Editing an antibody Fv against nitrogen regulatory protein P-II

The target is nitrogen regulatory protein P-II from Sphingomonadaceae: MSKLVHRKRLEIIADLEMADWLADEAEAVGITHFTIVPTLGGKGVHGRWRNDGIGGQGKCLFLSVTSEARASALIDRIGPLLSDYKIVMDMADVEVLRGDRFQ

The starting antibody has these heavy and light variable domains: VH: QVQLVQSGAEVKKPGASVKVSCKASGYNFTTRSIEWVRQAPRQGLEWMGEISPAVAFPRLNQKFKDRVTMTRDTSTSTVYMELSSLRSEDTAVYYCARINASGSLAYWGQGTLVTVSS VL: DIVMTQTPLSLSVTPGQPASISCRSSQSFLDSDAAAFLYWYLHKPGQPPQLLIYELSNRYSGVPDRFSGSGSGTDFTLKISRVEAEDVGVYYCMQSLKWPYTFGGGTKVEIK

Computed backbone of the complex, before any changes:
Amino acid sequence: MSKLVHRKRLEIIADLEMADWLADEAEAVGITHFTIVPTLGGKGVHGRWRNDGIGGQGKCLFLSVTSEARASALIDRIGPLLSDYKIVMDMADVEVLRGDRFQ
Amino acid sequence: QVQLVQSGAEVKKPGASVKVSCKASGYNFTTRSIEWVRQAPRQGLEWMGEISPAVAFPRLNQKFKDRVTMTRDTSTSTVYMELSSLRSEDTAVYYCARINASGSLAYWGQGTLVTVSS
Amino acid sequence: DIVMTQTPLSLSVTPGQPASISCRSSQSFLDSDAAAFLYWYLHKPGQPPQLLIYELSNRYSGVPDRFSGSGSGTDFTLKISRVEAEDVGVYYCMQSLKWPYTFGGGTKVEIK
Repeated sequence: MSKLVHRKRLEIIADLEMADWLADEAEAVGITHFTIVPTLGGKGVHGRWRNDGIGGQGKCLFLSVTSEARASALIDRIGPLLSDYKIVMDMADVEVLRGDRFQ
Repeated sequence: QVQLVQSGAEVKKPGASVKVSCKASGYNFTTRSIEWVRQAPRQGLEWMGEISPAVAFPRLNQKFKDRVTMTRDTSTSTVYMELSSLRSEDTAVYYCARINASGSLAYWGQGTLVTVSS
Repeated sequence: DIVMTQTPLSLSVTPGQPASISCRSSQSFLDSDAAAFLYWYLHKPGQPPQLLIYELSNRYSGVPDRFSGSGSGTDFTLKISRVEAEDVGVYYCMQSLKWPYTFGGGTKVEIK
């Protein structure tokens, strides 16, 4: 019987130029495994936007599966900045196989 | 190599303000937050707050009740900590330190002695 | 705020003998990953603090292997297996689990 382990999945949408800063903030709380994905486009309160591949005006999606303690620490660091920097952040409870890889 | 160089010692009267600088070099200034820690004579270490240079956002210890302001200047790679309404108990050595991976403080400034006396 | 209580307040140690410093937190680090937010620093006179142990038990680069950290829950320990003259100073535990970050009150280590 496979053992599933409980973890947290973080999703953060931010301006693409913030990607390096997001990576560094995650590392500051010990999150060492994450993926940052450029987005095609979307729609928010300020209207539609597209990542046209020119000029870097698009958004990125930060994804990580990590422990509750590390996820909470990152939320505490970034949460106060959400509205000022147009960051969208959510967290979900997930079950993963081989959970020791997502520390 | 990462270096943090602080401004020199200051003597202030009660009720004045002090602004301590911390100039960073040897890394990308905007990638890591800078912490401020002080030590009063014969006392332990006390965390005052941090500032993220990328977003100029301070995270402050509530003990200081709006007496502390933290700012940064990206053009000079410098952060500032200003403490107002000084009291004699604010006499301390003030340190800046850079946060590293896993939240550790491996790189420290040399410290700035602030003496508050009448 | 999480209060970090260190014992003893001071140690006077014969060179070559072991030392043990205790740090107790006012809130439990129940999750094993929460202990990753526990650190030990050494503060020598005339120098800034220096990092010894991060993430509960990992020695920082250049720190001798006679230093070790351990613990769980609310109880954490720094051990020095054989105290040397260069180990003199004040040792602090620190937590970054919750804001504000807090240090223990310090343990002064002296040589007899």

Every structure and binding effect here is computed rather than measured. Numbering runs sequentially along each chain, and antibody residues are marked heavy or light.

The site is mostly helical. One stretch of the target presents Trp21 and the acidic Asp24, Glu25 and Glu27, followed by Ala28 and Val29. Another presents Arg70, Asp76 and Arg77, followed by Pro80, Leu81 and Tyr85. The starting design is the current lead until a variant improves on it.

Step 1. What would you expect heavy Thr31→Ala to do to binding? Result: Probably nothing, so the current lead stays. In CDR-H1, threonine rests against target Asp24, which alanine only grazes, and light Asp31 now sits near the like-charged target Glu68. Neither change appears to matter much.

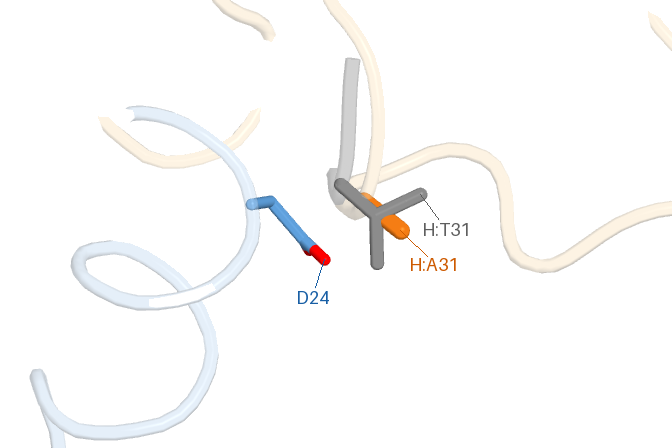
Heavy Thr31→Ala beside target Asp24, with the old side chain gray, the new one orange and target residues blue. These views use one predicted model apiece and draw its polar contacts as dashes; the text follows the consensus of the predictions, so the two can differ.

Step 2. How does heavy Ala101→Leu affect binding strength? Result: Predicted strength is about the same, and the edit is dropped. Leucine in CDR-H3 presses against target Glu27, which alanine only brushes. Elsewhere, heavy Ser33 loses its hydrogen bond to target Arg77, and target Arg70 switches its salt bridge from light Asp33 to light Glu55. Gains and losses may cancel.

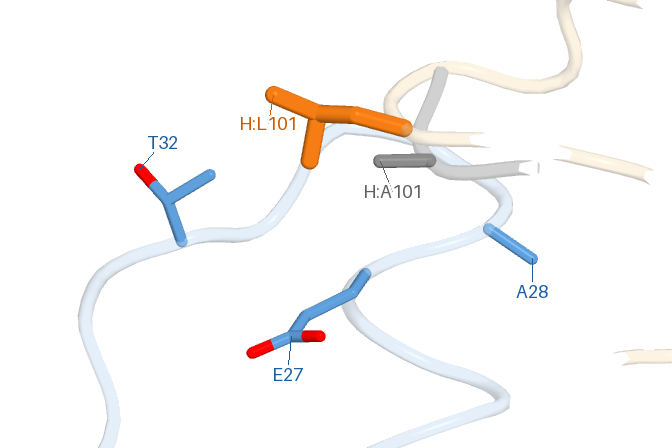
Heavy Ala101→Leu with target Glu27, Ala28 and Thr32.

Step 3. Would heavy Leu105→Phe hurt the antibody's grip? Result: No, it is predicted to improve it, and the variant becomes the current lead. Neither side chain at this CDR-H3 position keeps contact with the target, and light Trp99 eases away from target Asp76. The contacts do not explain the gain, though phenylalanine might brace the loop.

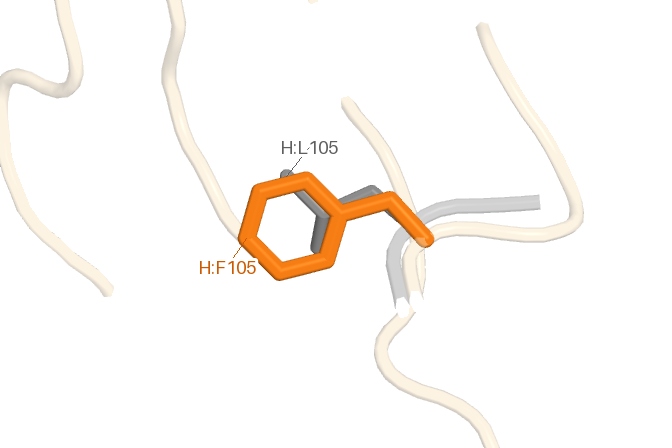
Heavy Leu105→Phe, with no target residue near enough to draw.

Step 4. What, if anything, should heavy Asn100→Asp do to binding? Result: Probably weaken it greatly, so asparagine stays. This CDR-H3 asparagine lies at the edge of target Glu27 and Ala28, while the variant cannot be placed reliably on the target. Aspartate has nearly the same shape, which suggests repulsion from the acidic helix or loss of an amide that supports the loop.

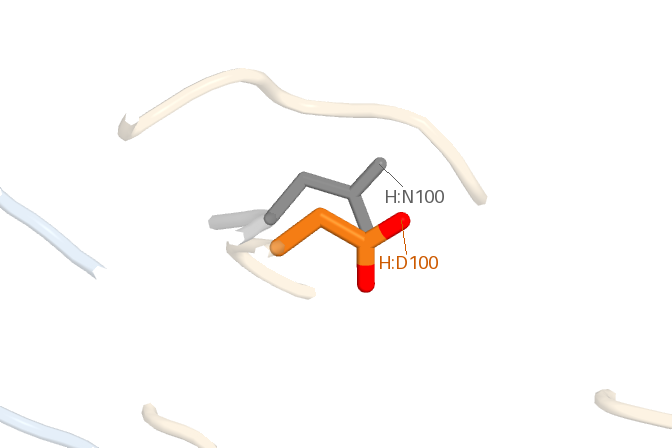
Heavy Asn100→Asp, with no target residue within drawing range.

Step 5. What is the impact of heavy Thr31→Asn together with light Phe37→Lys? Result: Predicted binding falls sharply, and both edits are discarded. Light Phe37 in CDR-L1 lies against target Val29, Ala69, Arg70 and Ala73; the variant has no dependable bound arrangement. Putting lysine on a largely nonpolar patch beside an arginine seems the likelier problem, since heavy Thr31 only skims target Asp24, but the edits are not tested separately.

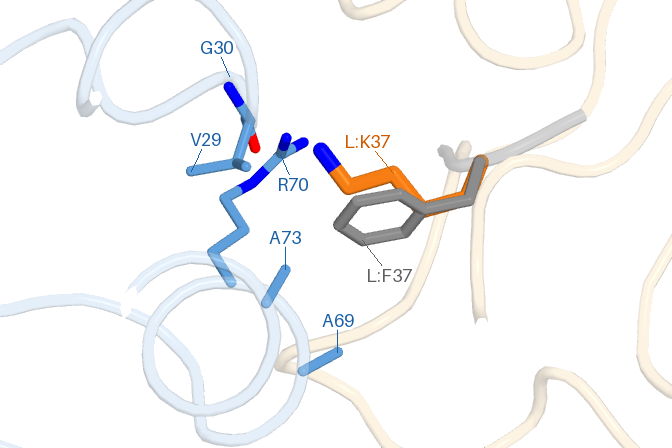
Light Phe37→Lys, overlaid on the earlier design's pose, with target Val29, Gly30, Ala69, Arg70 and Ala73.

Step 6. Would light Tyr60→Lys loosen the hold on the target? Result: No, binding is expected to hold steady, and the current lead stands. Neither residue makes lasting contact from this CDR-L2 position, which probably explains why a charge can replace a ring.

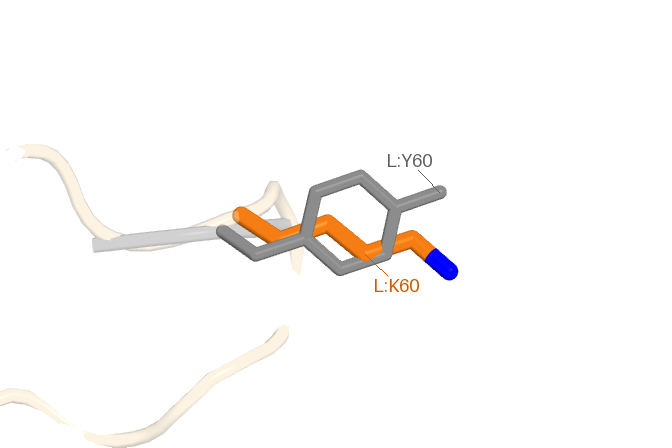
Light Tyr60→Lys, with no target residue close enough to show.

Step 7. What would you expect from light Tyr101→Phe? Result: Probably no change in binding, so tyrosine remains. Either ring in CDR-L3 just reaches target Arg77, suggesting that the hydroxyl contributes little in this design. Light Trp99 settles back against target Asp76 without evident benefit.

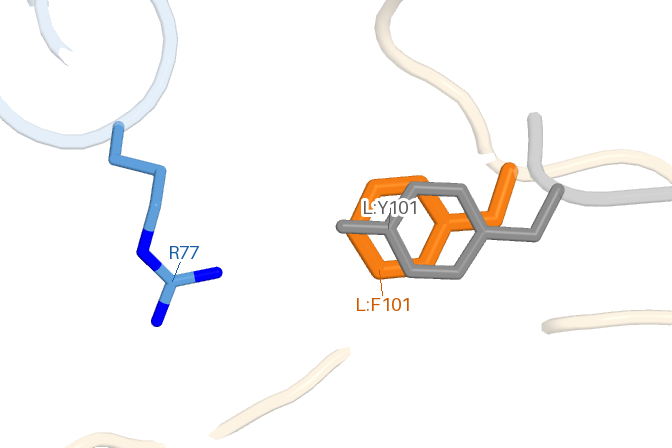
Light Tyr101→Phe with target Arg77.

Step 8. How does binding respond to heavy Thr31→Ser plus light Asp33→Arg? Result: Computed strength decreases, and neither edit is kept. Serine grazes target Asp24 as threonine does. In CDR-L1, arginine preserves aspartate's contact with target Ser67 but brings positive charge near target Arg7. Repulsion is a plausible cause, although the paired edits leave that unproven.

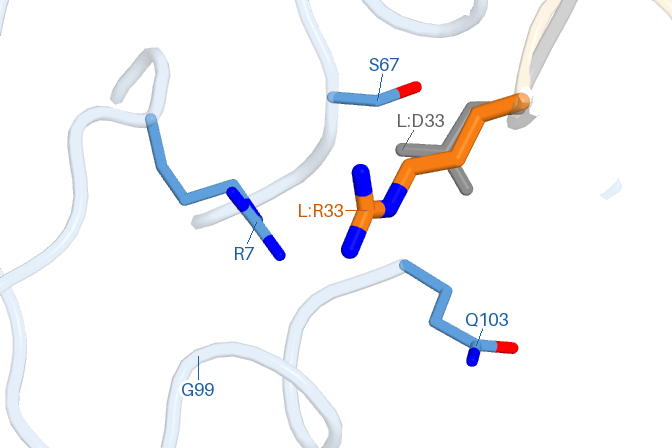
Light Asp33→Arg with target Arg7, Ser67, Gly99 and Gln103.

Step 9. Would heavy Arg32→Tyr hurt the grip? Result: Yes, it is predicted to weaken it severely, so arginine stays. From CDR-H1, arginine forms salt bridges with target Asp24 and Glu27 and a hydrogen bond to the Asp24 backbone. With tyrosine, no convincing complex emerges, probably because a neutral ring cannot replace that charge pairing.

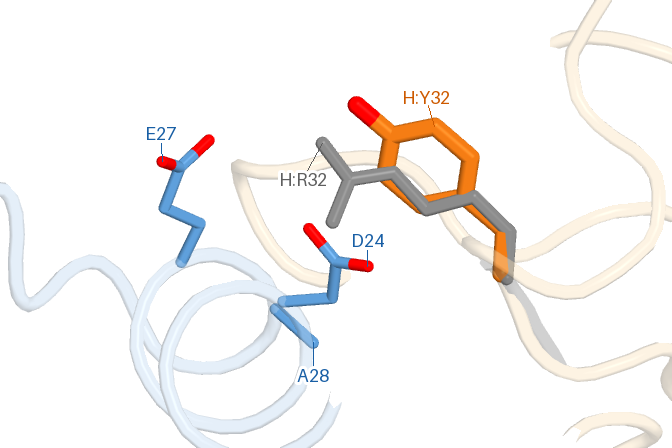
Heavy Arg32→Tyr with target Asp24, Glu27 and Ala28.

Step 10. What should heavy Asn100→His do to binding? Result: Probably weaken it, and the edit is dropped. Asparagine lightly touches target Glu27 and Ala28, whereas histidine brushes only Ala28; light Trp99 also regains packing against target Asp76. These small shifts hardly explain the loss. Since aspartate also fares badly, the loop may depend on asparagine's particular size and hydrogen bonding.

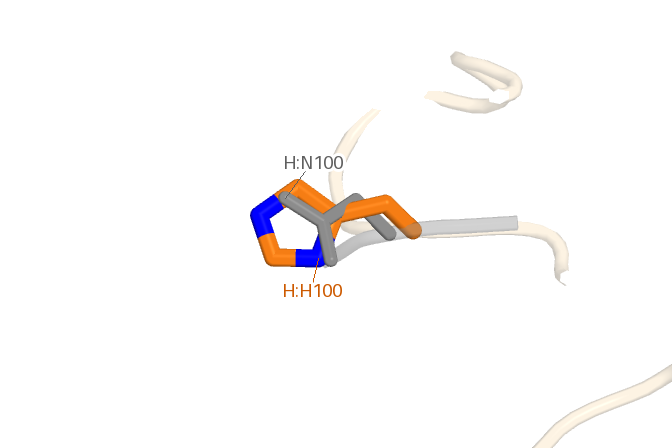
Heavy Asn100→His, with no target residue near enough to draw.

Step 11. What is the impact of heavy Ala54→Gly with light Trp99→Phe? Result: Predicted strength is essentially unaffected, and the current lead stays. Glycine in CDR-H2 gives up alanine's packing against target Trp21. In CDR-L3, phenylalanine sits against target Arg77, where tryptophan only skims Asp76 and Arg77. One edit may offset the other, or both may be neutral.

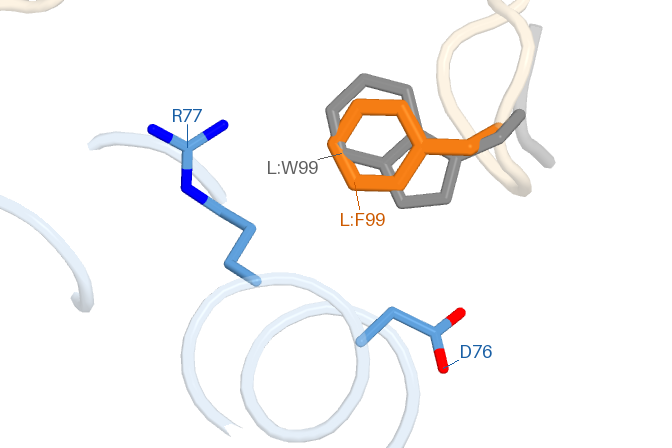
Light Trp99→Phe with target Asp76 and Arg77.

Step 12. Would heavy Ser102→Gly loosen the antibody's hold? Result: No, modelled binding improves, and this becomes the current lead. Before the edit, this CDR-H3 serine only grazes target Glu27 and Ala28. Glycine restores a backbone-to-backbone hydrogen bond with target Glu27 seen in the starting design, and light Asp33 gains packing against target Arg70. Glycine's flexibility may help the loop fit the end of the helix.

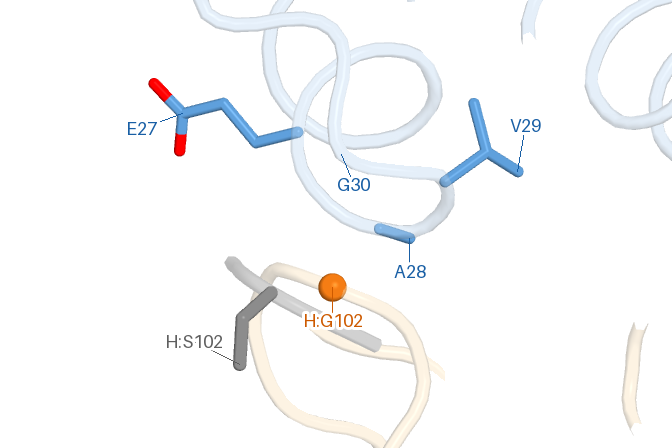
Heavy Ser102→Gly with target Glu27, Ala28, Val29 and Gly30.

Step 13. What would you expect from heavy Asn100→Phe plus light Tyr101→Trp? Result: Probably much weaker binding, so both are discarded. In the current lead, heavy Asn100 brushes target Ala28 and light Tyr101 now hydrogen-bonds to target Arg77. The variant finds no reliable position on the target. Either larger ring could crowd the interface, and heavy position 100 is already sensitive, but the blame cannot be divided.

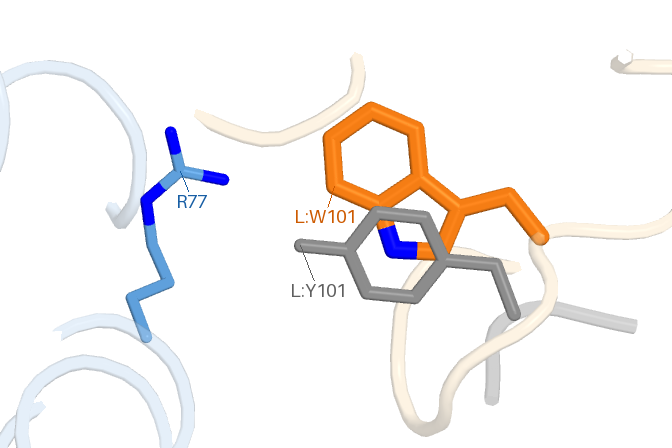
Light Tyr101→Trp with target Arg77.

Step 14. How do heavy Thr31→Ser and light Trp99→Phe together affect binding? Result: Predicted strength increases, and both enter the current lead. Serine keeps threonine's faint contact with target Asp24. Phenylalanine nestles against target Asp76 and Arg77, where tryptophan merely grazes Asp76, and heavy Val55 regains packing against target Leu81. The smaller ring may fit better, but neither edit is tested alone, so the credit belongs to the pair.

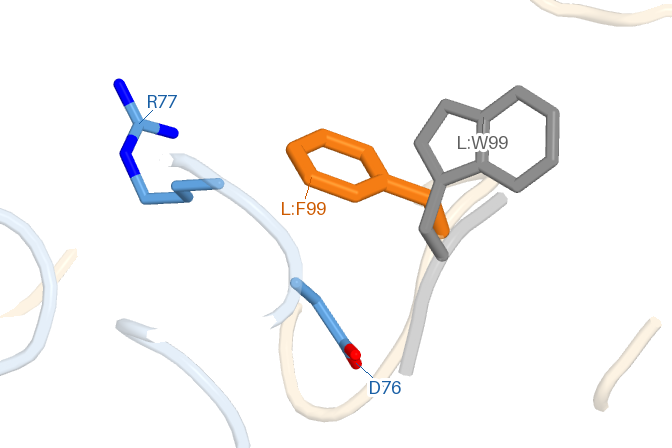
Light Trp99→Phe beside target Asp76 and Arg77.

Step 15. Would heavy Ser52→Tyr hurt the grip? Result: Yes, predicted binding weakens greatly, and serine stays. This CDR-H2 serine hydrogen-bonds to target Trp21. Tyrosine instead lies against target Trp21 and Asp24 and hydrogen-bonds to the latter, while heavy Phe57 gains contact with target Trp21 and Tyr85. However, heavy Ala54 and Val55 lose their packing against target Trp21, and heavy Ser33 loses its bond to target Arg77. The added bulk seems to displace well-fitted neighbors.

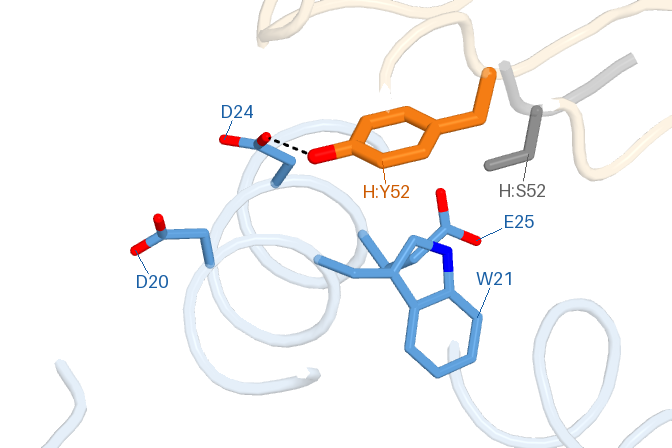
Heavy Ser52→Tyr with target Asp20, Trp21, Asp24 and Glu25.

Step 16. What, if anything, should heavy Thr30→Leu do to binding? Result: Probably nothing, and the edit is not kept. Both side chains scarcely reach target Asp24 from CDR-H1, so leucine's extra nonpolar surface apparently finds no partner.

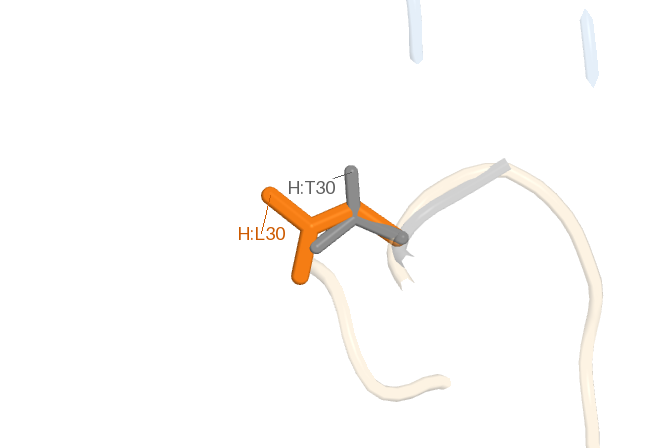
Heavy Thr30→Leu, with no target residue within drawing range.

The best design carries heavy Thr31→Ser, Ser102→Gly and Leu105→Phe, plus light Trp99→Phe. It is predicted to bind far better than the start, with a confidently modelled interface.

Its sequence is: VH: QVQLVQSGAEVKKPGASVKVSCKASGYNFTSRSIEWVRQAPRQGLEWMGEISPAVAFPRLNQKFKDRVTMTRDTSTSTVYMELSSLRSEDTAVYYCARINAGGSFAYWGQGTLVTVSS VL: DIVMTQTPLSLSVTPGQPASISCRSSQSFLDSDAAAFLYWYLHKPGQPPQLLIYELSNRYSGVPDRFSGSGSGTDFTLKISRVEAEDVGVYYCMQSLKFPYTFGGGTKVEIK

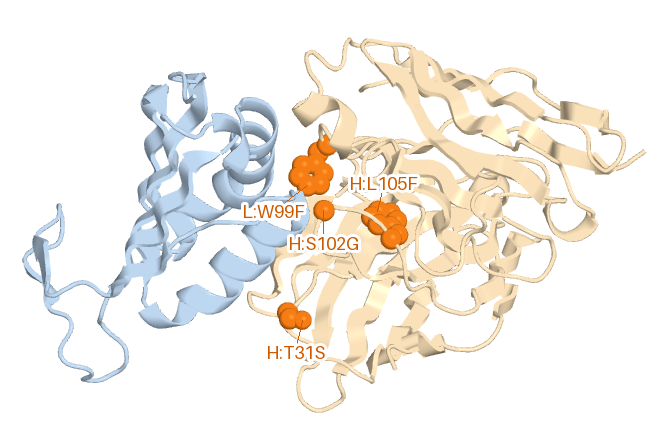
The whole final complex, with the target pale blue, the antibody pale orange and side chains that differ from the start as orange spheres.

Against this target, the predictions favor matched charges. Positive heavy Arg32 meets target Asp24 and Glu27, and heavy Arg59 meets target Glu25. Negative heavy Glu50 and light Asp33 pair with target Arg77 and Arg70, respectively, while heavy Ser33 and light Tyr101 hydrogen-bond to target Arg77.

They also favor a close fit. A small polar heavy Ser52 bonds to target Trp21, leaving room for nonpolar heavy Ala54, Val55 and Phe57 to cover the patch formed by target Trp21, Pro80, Leu81 and Tyr85. Light Phe37 covers the patch around target Val29, and heavy Gly102 and Gly103 bond to the backbone of target Glu27 and Ala28. Phenylalanine is favored at heavy 105 and, alongside heavy Ser31, at light 99.

The predictions argue against replacing heavy Arg32 or Asn100 and against a bulky ring at heavy 52. Less certainly, because the edits come in pairs, they discourage positive charge at light 33 or 37 and tryptophan at light 101.